# Designing a minibinder for a helical face of Dps

This site on Dps, a ferritin-like DNA-binding protein that protects against oxidative damage, poses a problem of mixed chemistry. Its helices present tyrosines, leucines and alanines among acidic and amide side chains, so a binder has to cover nonpolar surface while leaving the neighbouring polar groups with partners or access to water. Every structure and binding effect described here is computed rather than measured.

Target sequence: MATFVEFISQLHSAKQQSIVWHHQTTCFEVHKTLNNFYDEILGLIDGLVESTSGVYGRPQGYSVQTLKDYVDVQTTYNYFVDLYNYIQTQRAGVYQDTWIQNQIDEVAQLVAETTYLLTLD

Starting binder, 67 residues: QRINFANLTIADLRRIFRRMAREFRRRYGRGRGRRAASADGDDDADRDWKAILAMVRQFFRELRAAQ

Modelled complex:
């Protein structure tokens, strides 16, 4: 199971990956969808870290994955599918407080919305 | 105890996507973005994208409230 800092680090990685792909894609829908994602995920990361740090202390040991260049919408879609699977399989190892898990629901919903928007033509 | 959002798998999500696509077609048809006033192409596309996002977001909000 992921620790809290590992979980947040994965969200930071997705944020940065989305920014890079937002700059590189020539597809309007992908461009807008990734922009929405990285703007909203930043707010969710802030909320999680700030609220949990008041109760459990500030996490240490953040890491960020190596960024990949944009290929096509299918590759980006698959990334978000993998991210959704990561969130839903790893959340059980994160703090179990209901109000923390509710915030993780917001994260999962944002990823699900993003995944769906990437299927639109 | 079957259903809350925390338990939705990617397979469940794909079934939800198919249901959502059918509901959007039923409610709005295929030309829903074309109801906006004419403008240059970038403004129209942006309005269409925002409308779709709002519908998708509302759909997930309703799904979570039902669970």
């Amino acid at each position: 199971m992921a620790t809290f800092v590992e979980f947040i680090s994965q969200l930071h990685s997705a944020k940065q990956q989305s920014i890079v792909w937002h700059h590189q894609t020539t597809c309007f829908e992908v461009h807008k969808t990734l922009n929405n994602f990285y703007d909203e995920i930043l707010g969710l990361i802030d909320g999680l870290v700030e609220s949990t740090s008041g109760v459990y202390g500030r996490p240490q040991g953040y890491s960020v994955q190596t960024l990949k260049d944009y290929v096509d919408v299918q590759t980006t879609y698959n990334y978000f599918v993998d991210l959704y699977n990561y969130i839903q399989t790893q959340r059980a190892g994160v703090y179990q407080d209901t109000w923390i898990q509710n915030q993780i629901d917001e994260v999962a919903q944002l990823v699900a919305e993003t995944t769906y928007l990437l299927t639109l033509d | 105890q079957r259903i809350n959002f925390a338990n939705l798998t990617i397979a469940d999500l794909r079934r939800i996507f198919r249901r959502m696509a059918r509901e959007f077609r039923r409610r709005y048809g295929r030309g829903r973005g074309r109801r906006a006033a004419s403008a240059d192409g970038d403004d129209d596309a942006d309005r269409d994208w925002k409308a779709i996002l709002a519908m998708v977001r509302q759909f997930f909000r309703e799904l979570r409230a039902a669970q």

The binder meets the target with an N-terminal loop and two helices. Each trial applies its substitutions to the working design, the best one so far, which at first is the starting binder.

## Trial 1: Phe17Ile and Ala21Val

Phe17Ile with Ala21Val gives a large predicted loss. In helix 1, binder Phe17 rests against target Thr115 and Tyr116, whereas isoleucine keeps only Tyr116. Binder Ala21 grazes that tyrosine, while valine meets target Leu120. The binder shifts, and its Phe5 loses target Gln88, Asp105 and Ala108. Both new side chains branch close to the backbone, which may fit poorly here.

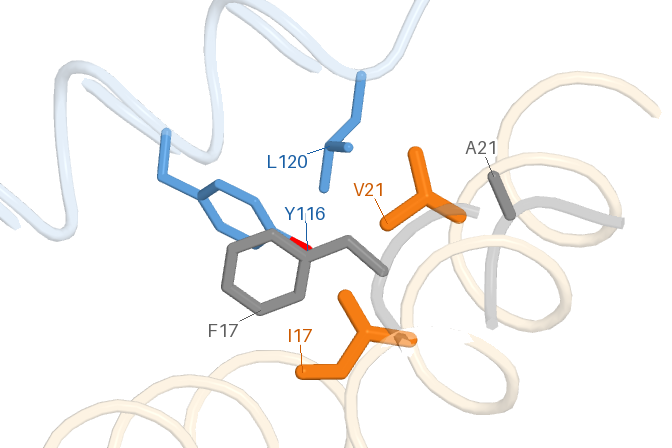
Phe17Ile and Ala21Val near target Tyr116 and Leu120, with the old binder laid onto the new pose, old side chains gray, new ones orange and target residues blue. These views use one predicted model apiece and draw its polar contacts as dashes; the discussion ignores those that don't recur across predictions.

## Trial 2: Phe17Lys and Leu53Asp

With Phe17Lys and Leu53Asp, the design is predicted to bind far worse and has no reliable placement on the target. Lysine brings a charge to the packing against target Thr115 and Tyr116. In helix 2, binder Leu53 only brushes target Asn36 and Leu117, but an aspartate there may be repelled by nearby target Glu40.

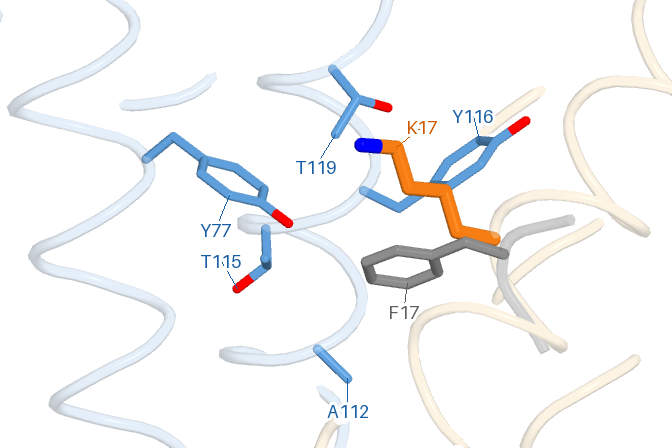
Phe17Lys laid onto the earlier pose, near target Tyr77, Thr115 and Tyr116.

## Trial 3: Leu13Phe and Arg64Leu

A large predicted loss follows Leu13Phe and Arg64Leu, leaving the new contacts uncertain. Binder Leu13 fits against target Tyr84 and Ala112, where a ring may be too bulky. Binder Arg64 lies on target Asp105, forms a salt bridge with Glu106 and hydrogen-bonds to Gln109. A leucine side chain can supply neither polar interaction.

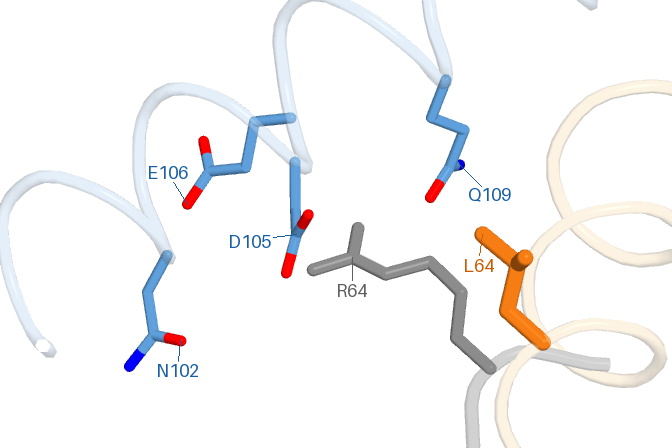
Arg64Leu beside target Asp105, Glu106 and Gln109.

## Trial 4: Ile10Leu and Arg57Met

Ile10Leu and Arg57Met make predicted binding far worse, and no dependable complex emerges. Leucine reshapes the side chain that covers target Val81 and Asn85. Methionine removes the charge with which binder Arg57 pairs with target Glu40 and Glu113, a plausible cost, although the two effects cannot be separated.

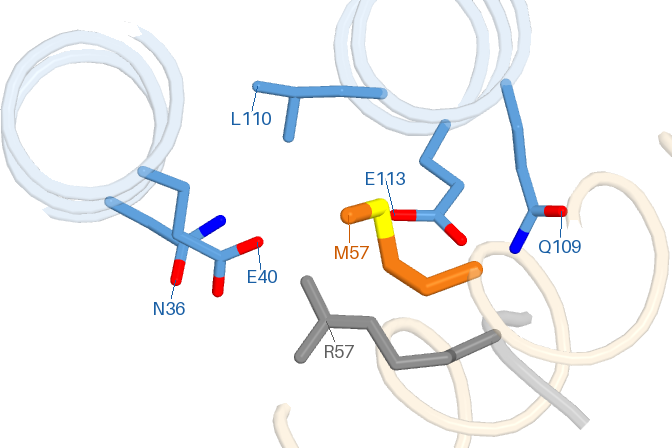
Arg57Met on the earlier pose, with target Asn36, Glu40 and Glu113.

## Trial 5: Phe5Met and Val56Glu

The variant carrying Phe5Met and Val56Glu is predicted to bind much worse, with its position unresolved. The binder's loop gives up the ring that lies across target Asp105, Ala108 and Gln109. Binder Val56 sits against target Glu113 and Tyr116, so glutamate would probably bring like charges together.

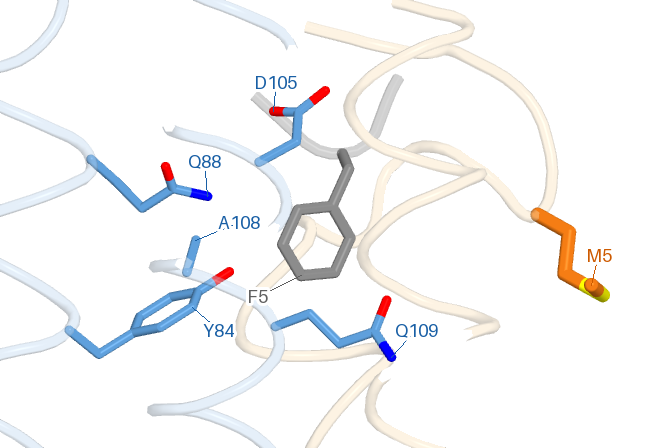
Phe5Met on the earlier pose, near target Asp105, Ala108 and Gln109.

## Trial 6: Leu8Ile and Ile10Arg

Leu8Ile plus Ile10Arg produces a large predicted loss, without a trustworthy bound arrangement. Binder Leu8 makes backbone hydrogen bonds with target Tyr84 and Gln88, and isoleucine might disturb that loop geometry. Arginine puts a long, charged side chain where compact binder Ile10 meets target Val81 and Asn85.

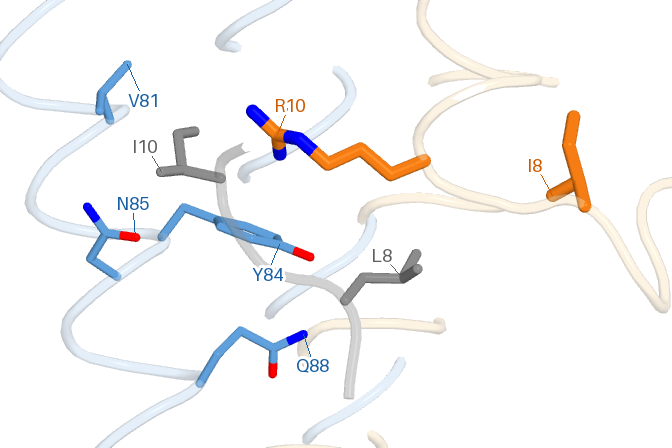
Leu8Ile and Ile10Arg on the earlier pose, beside target Val81, Tyr84, Asn85 and Gln88.

## Trial 7: Phe5Leu and Asp46Gln

Predicted binding falls sharply with Phe5Leu and Asp46Gln, and the binder cannot be placed with confidence. Leucine is nonpolar but lacks the flat face that binder Phe5 offers target Ala108 and its neighbours. Neutral glutamine cannot keep the salt bridge from binder Asp46 to target Lys32. Either change could be responsible.

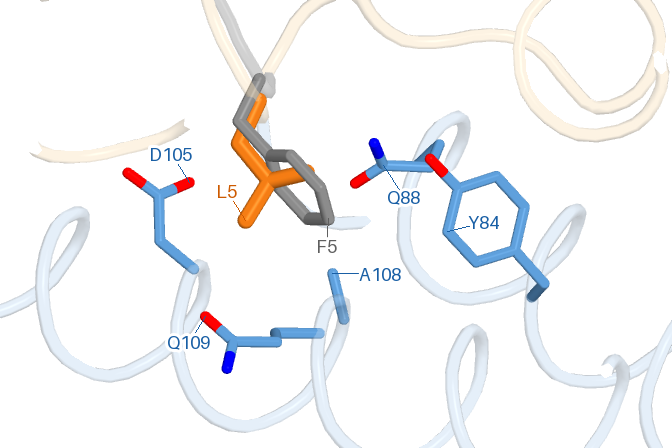
Phe5Leu among target Gln88, Asp105, Ala108 and Gln109.

## Trial 8: Phe5Ile and Ala21Trp

Phe5Ile and Ala21Trp bring a large predicted loss and no settled pose. Tryptophan may crowd target Tyr116, which alanine only skims. Isoleucine removes the ring over target Asp105, Ala108 and Gln109. Losses with three different nonpolar replacements suggest that this ring matters, though each comes with a second substitution.

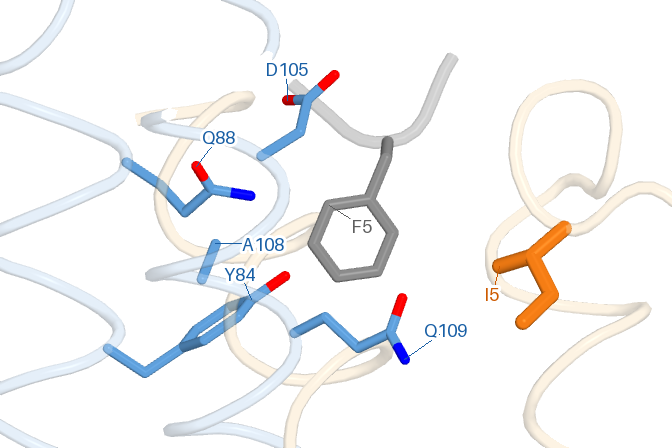
Phe5Ile on the earlier pose, facing target Asp105, Ala108 and Gln109.

## Trial 9: Leu8Tyr and Ile10Val

The Leu8Tyr and Ile10Val variant is predicted to bind far worse, and its contacts cannot be assigned. Valine trims the side chain facing target Val81 and Asn85. Tyrosine adds bulk to the binder's loop, possibly upsetting the backbone hydrogen bonds with target Tyr84 and Gln88.

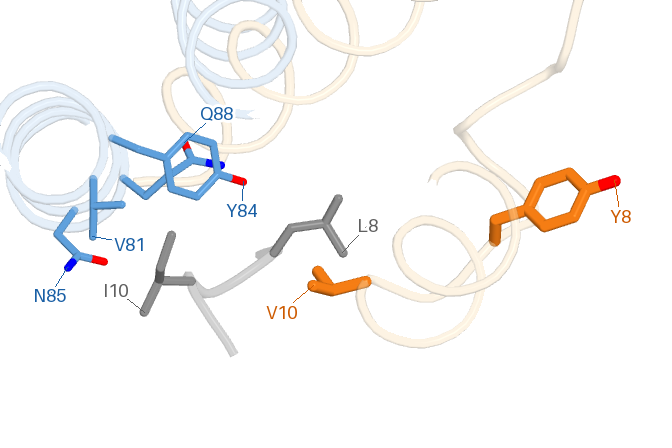
Leu8Tyr and Ile10Val on the earlier pose, with target Val81, Tyr84, Asn85 and Gln88.

## Trial 10: Ile10Leu and Phe17Pro

Combining Ile10Leu with Phe17Pro causes a large predicted loss, with no credible placement. Proline removes the ring against target Thr115 and Tyr116 and, lacking a backbone amide hydrogen, probably distorts helix 1. Any effect of leucine beside target Val81 and Asn85 is obscured.

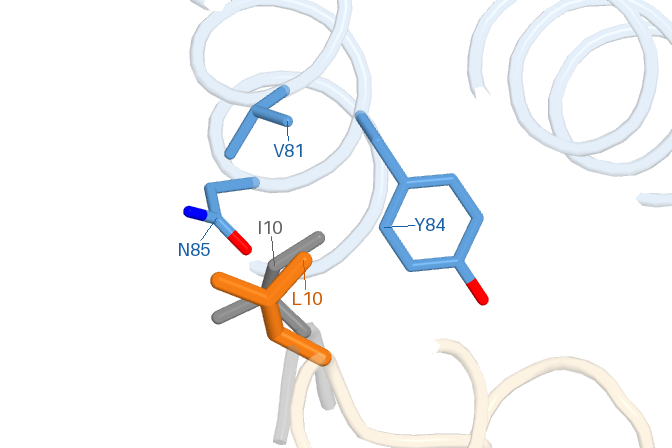
Ile10Leu next to target Val81, Tyr84 and Asn85.

## Trial 11: Trp49His and Phe60Trp

Trp49His and Phe60Trp leave the design predicted to bind much worse, in an uncertain orientation. Binder Trp49 spans target Lys32, Thr33 and Asn36 and hydrogen-bonds to Thr33, a reach that histidine may lack. Binder Phe60 fits against target Gln109, Ala112 and Glu113, where tryptophan may be too large.

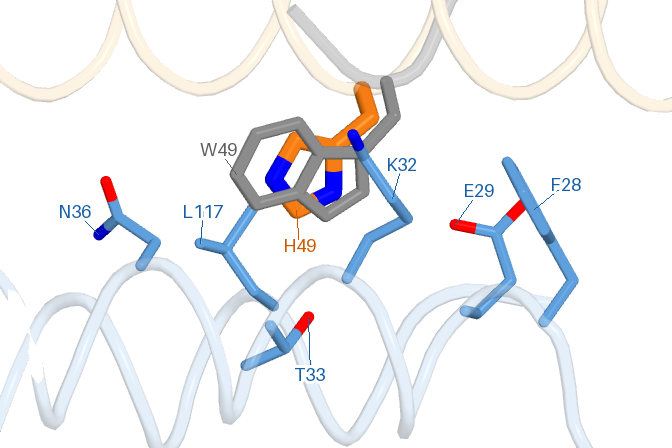
Trp49His near target Lys32, Thr33 and Asn36.

## Trial 12: Ile10Val and Ala21Asn

Ile10Val with Ala21Asn gives a predicted gain, and both enter the working design. Valine preserves the packing against target Val81 and Asn85. Asparagine turns a marginal contact with target Tyr116 into a hydrogen bond, although binder Phe24 loses its contact with that ring. The new bond is the likelier source of the gain, but it is not tested alone. Since valine is tolerated here, Leu8Tyr becomes the main suspect in trial 9.

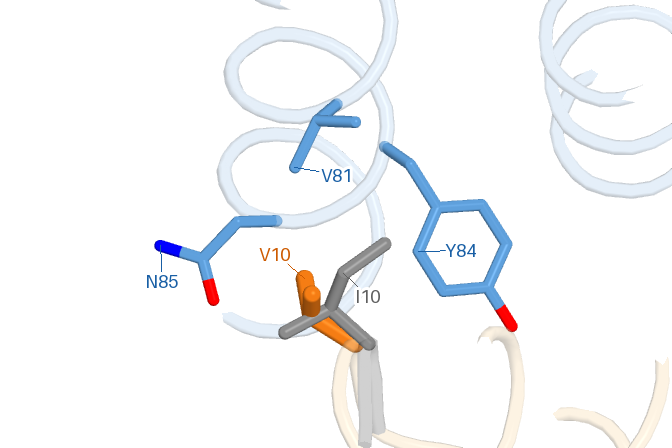
Ile10Val beside target Val81, Tyr84 and Asn85.

## Trial 13: Leu8Ala and Arg64Ala

Leu8Ala and Arg64Ala cause a large predicted loss against the new working design. Binder Ala8 retains the backbone bonds with target Tyr84 and Gln88. Binder Ala64, however, loses target Asp105 and Glu106 and scarcely reaches Gln109, while binder Arg57 parts from target Glu113. New backbone bonds from the loop to target Arg91 and Asp105 apparently cannot offset the lost charge pairing.

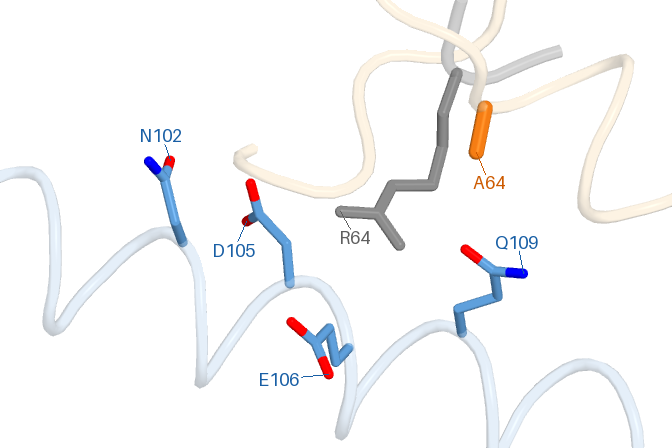
Arg64Ala with target Asp105, Glu106 and Gln109.

## Trial 14: Phe17Met and Leu53Lys

With Phe17Met and Leu53Lys, the design is predicted to bind better, and both are carried forward. Flexible methionine keeps target Thr115 and Tyr116 and also reaches Tyr77, while binder Leu13 gains target Thr115. Where leucine made only glancing contact, lysine lies along target Asn36 and Leu117, hydrogen-bonds to Asn36 and forms a salt bridge with Glu40. Its nonpolar stem and charged tip seem suited to this mixed patch, though either substitution may drive the gain.

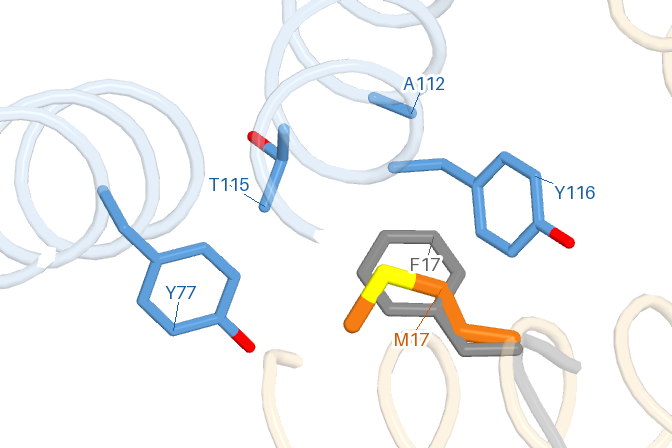
Phe17Met among target Tyr77, Ala112, Thr115 and Tyr116.

## Trial 15: Ala45Phe and Val56Thr

Ala45Phe and Val56Thr yield a large predicted loss. Phenylalanine keeps alanine's contact with target Phe28 and adds Lys32, while threonine keeps valine's contacts with target Glu113 and Tyr116 and adds Leu117. Yet the binder moves, and its Phe5 leaves target Gln88, Asp105 and Ala108. The added local contacts may come at the loop's expense.

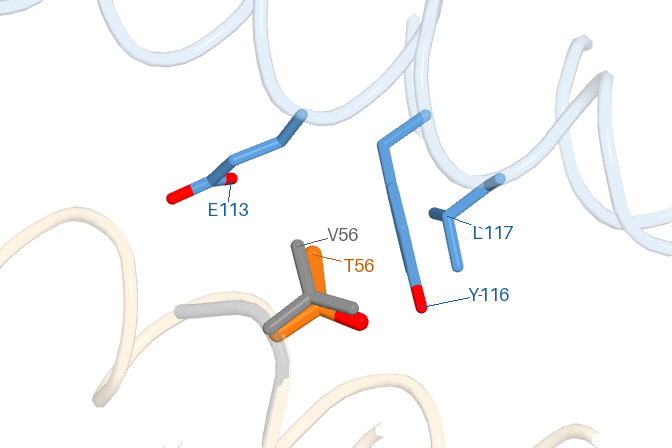
Val56Thr against target Glu113, Tyr116 and Leu117.

## Trial 16: Ala36Pro and Val56Thr

The design with Ala36Pro and Val56Thr is predicted to bind far worse. Binder position 36, in the loop between the helices, has no lasting target contact before or after. Threonine again adds target Leu117, the pose shifts, and binder Phe5 loses the same partners. The repetition implicates Val56Thr, perhaps because its hydroxyl is poorly satisfied where valine places a methyl group.

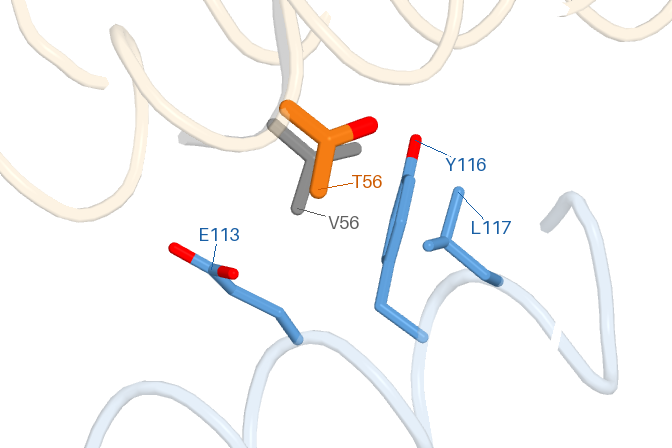
Val56Thr with target Glu113, Tyr116 and Leu117.

## Trial 17: Lys53Arg and Phe60Tyr

A large predicted loss accompanies Lys53Arg and Phe60Tyr, and no reliable pose remains. Arginine keeps the charge, but its broader tip may not fit between target Asn36 and Glu40 as lysine does. Tyrosine adds a hydroxyl that may crowd target Gln109, Ala112 or Glu113. The cause stays unresolved.

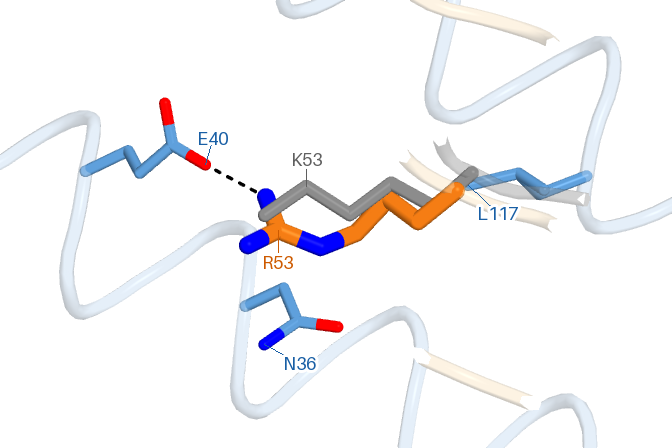
Lys53Arg near target Asn36, Glu40 and Leu117.

## Trial 18: Gly31Val and Gly33Leu

Gly31Val and Gly33Leu leave predicted binding about the same, and neither is kept. The loop glycines have no persistent target contact. Both replacements reach target Leu120, and leucine also meets target Glu29, but binder Ile52 loses its hold on Leu120. The result may be a simple exchange of packing partners.

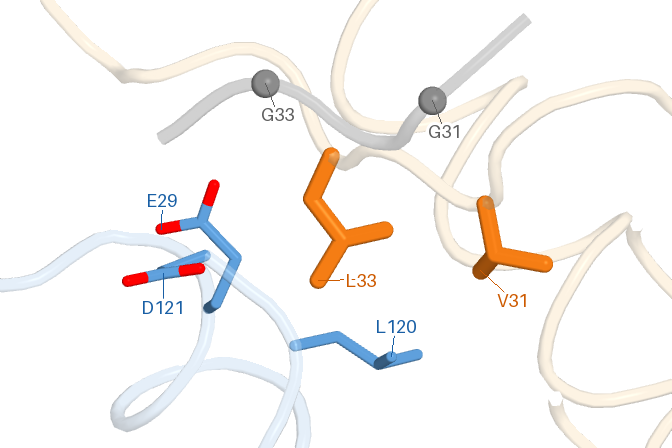
Gly31Val and Gly33Leu near target Glu29, Leu120 and Asp121, with the old binder laid onto the new pose.

## The resulting design

The best design comes from trial 14 and carries Ile10Val, Phe17Met, Ala21Asn and Leu53Lys. It is predicted to bind far better than the start, with a confidently modelled interface.

Final sequence: QRINFANLTVADLRRIMRRMNREFRRRYGRGRGRRAASADGDDDADRDWKAIKAMVRQFFRELRAAQ

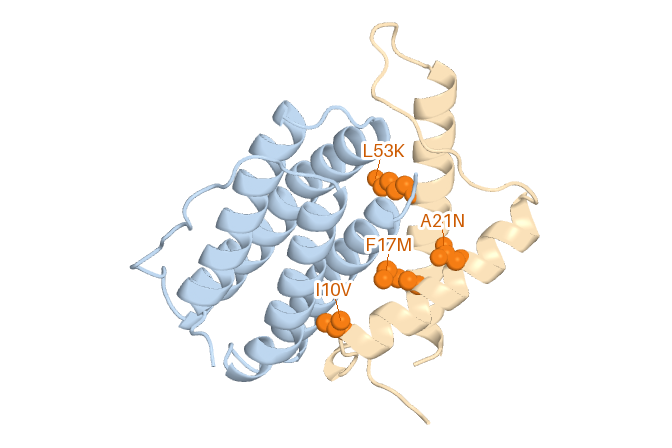
The whole final complex, with the target pale blue, the binder pale orange and side chains that differ from the start as orange spheres.

## What this target wants from a binder

Because substitutions come in pairs, preferences at single positions are inferences. In the binder's N-terminal loop, the predictions favor Phe5 over target Ala108 and a backbone at Leu8 that bonds with target Tyr84 and Gln88. In helix 1, they favor modest nonpolar side chains at positions 10 and 13, flexible methionine at 17, and a small hydrogen-bonding residue at 21 facing target Tyr116.

In helix 2, they favor packing by Trp49, Val56 and Phe60, surrounded by complementary charges. Binder Asp46 pairs with target Lys32, while binder Lys53, Arg57 and Arg64 meet the acidic stretch of target Glu40, Glu113 and Glu106.

The predictions argue against removing those charges, placing acids at binder positions 53 or 56, making position 56 polar, putting proline in helix 1, or altering the rings at 5, 49 and 60. They also disfavor extra packing that comes with a shifted pose and a loosened N-terminal loop.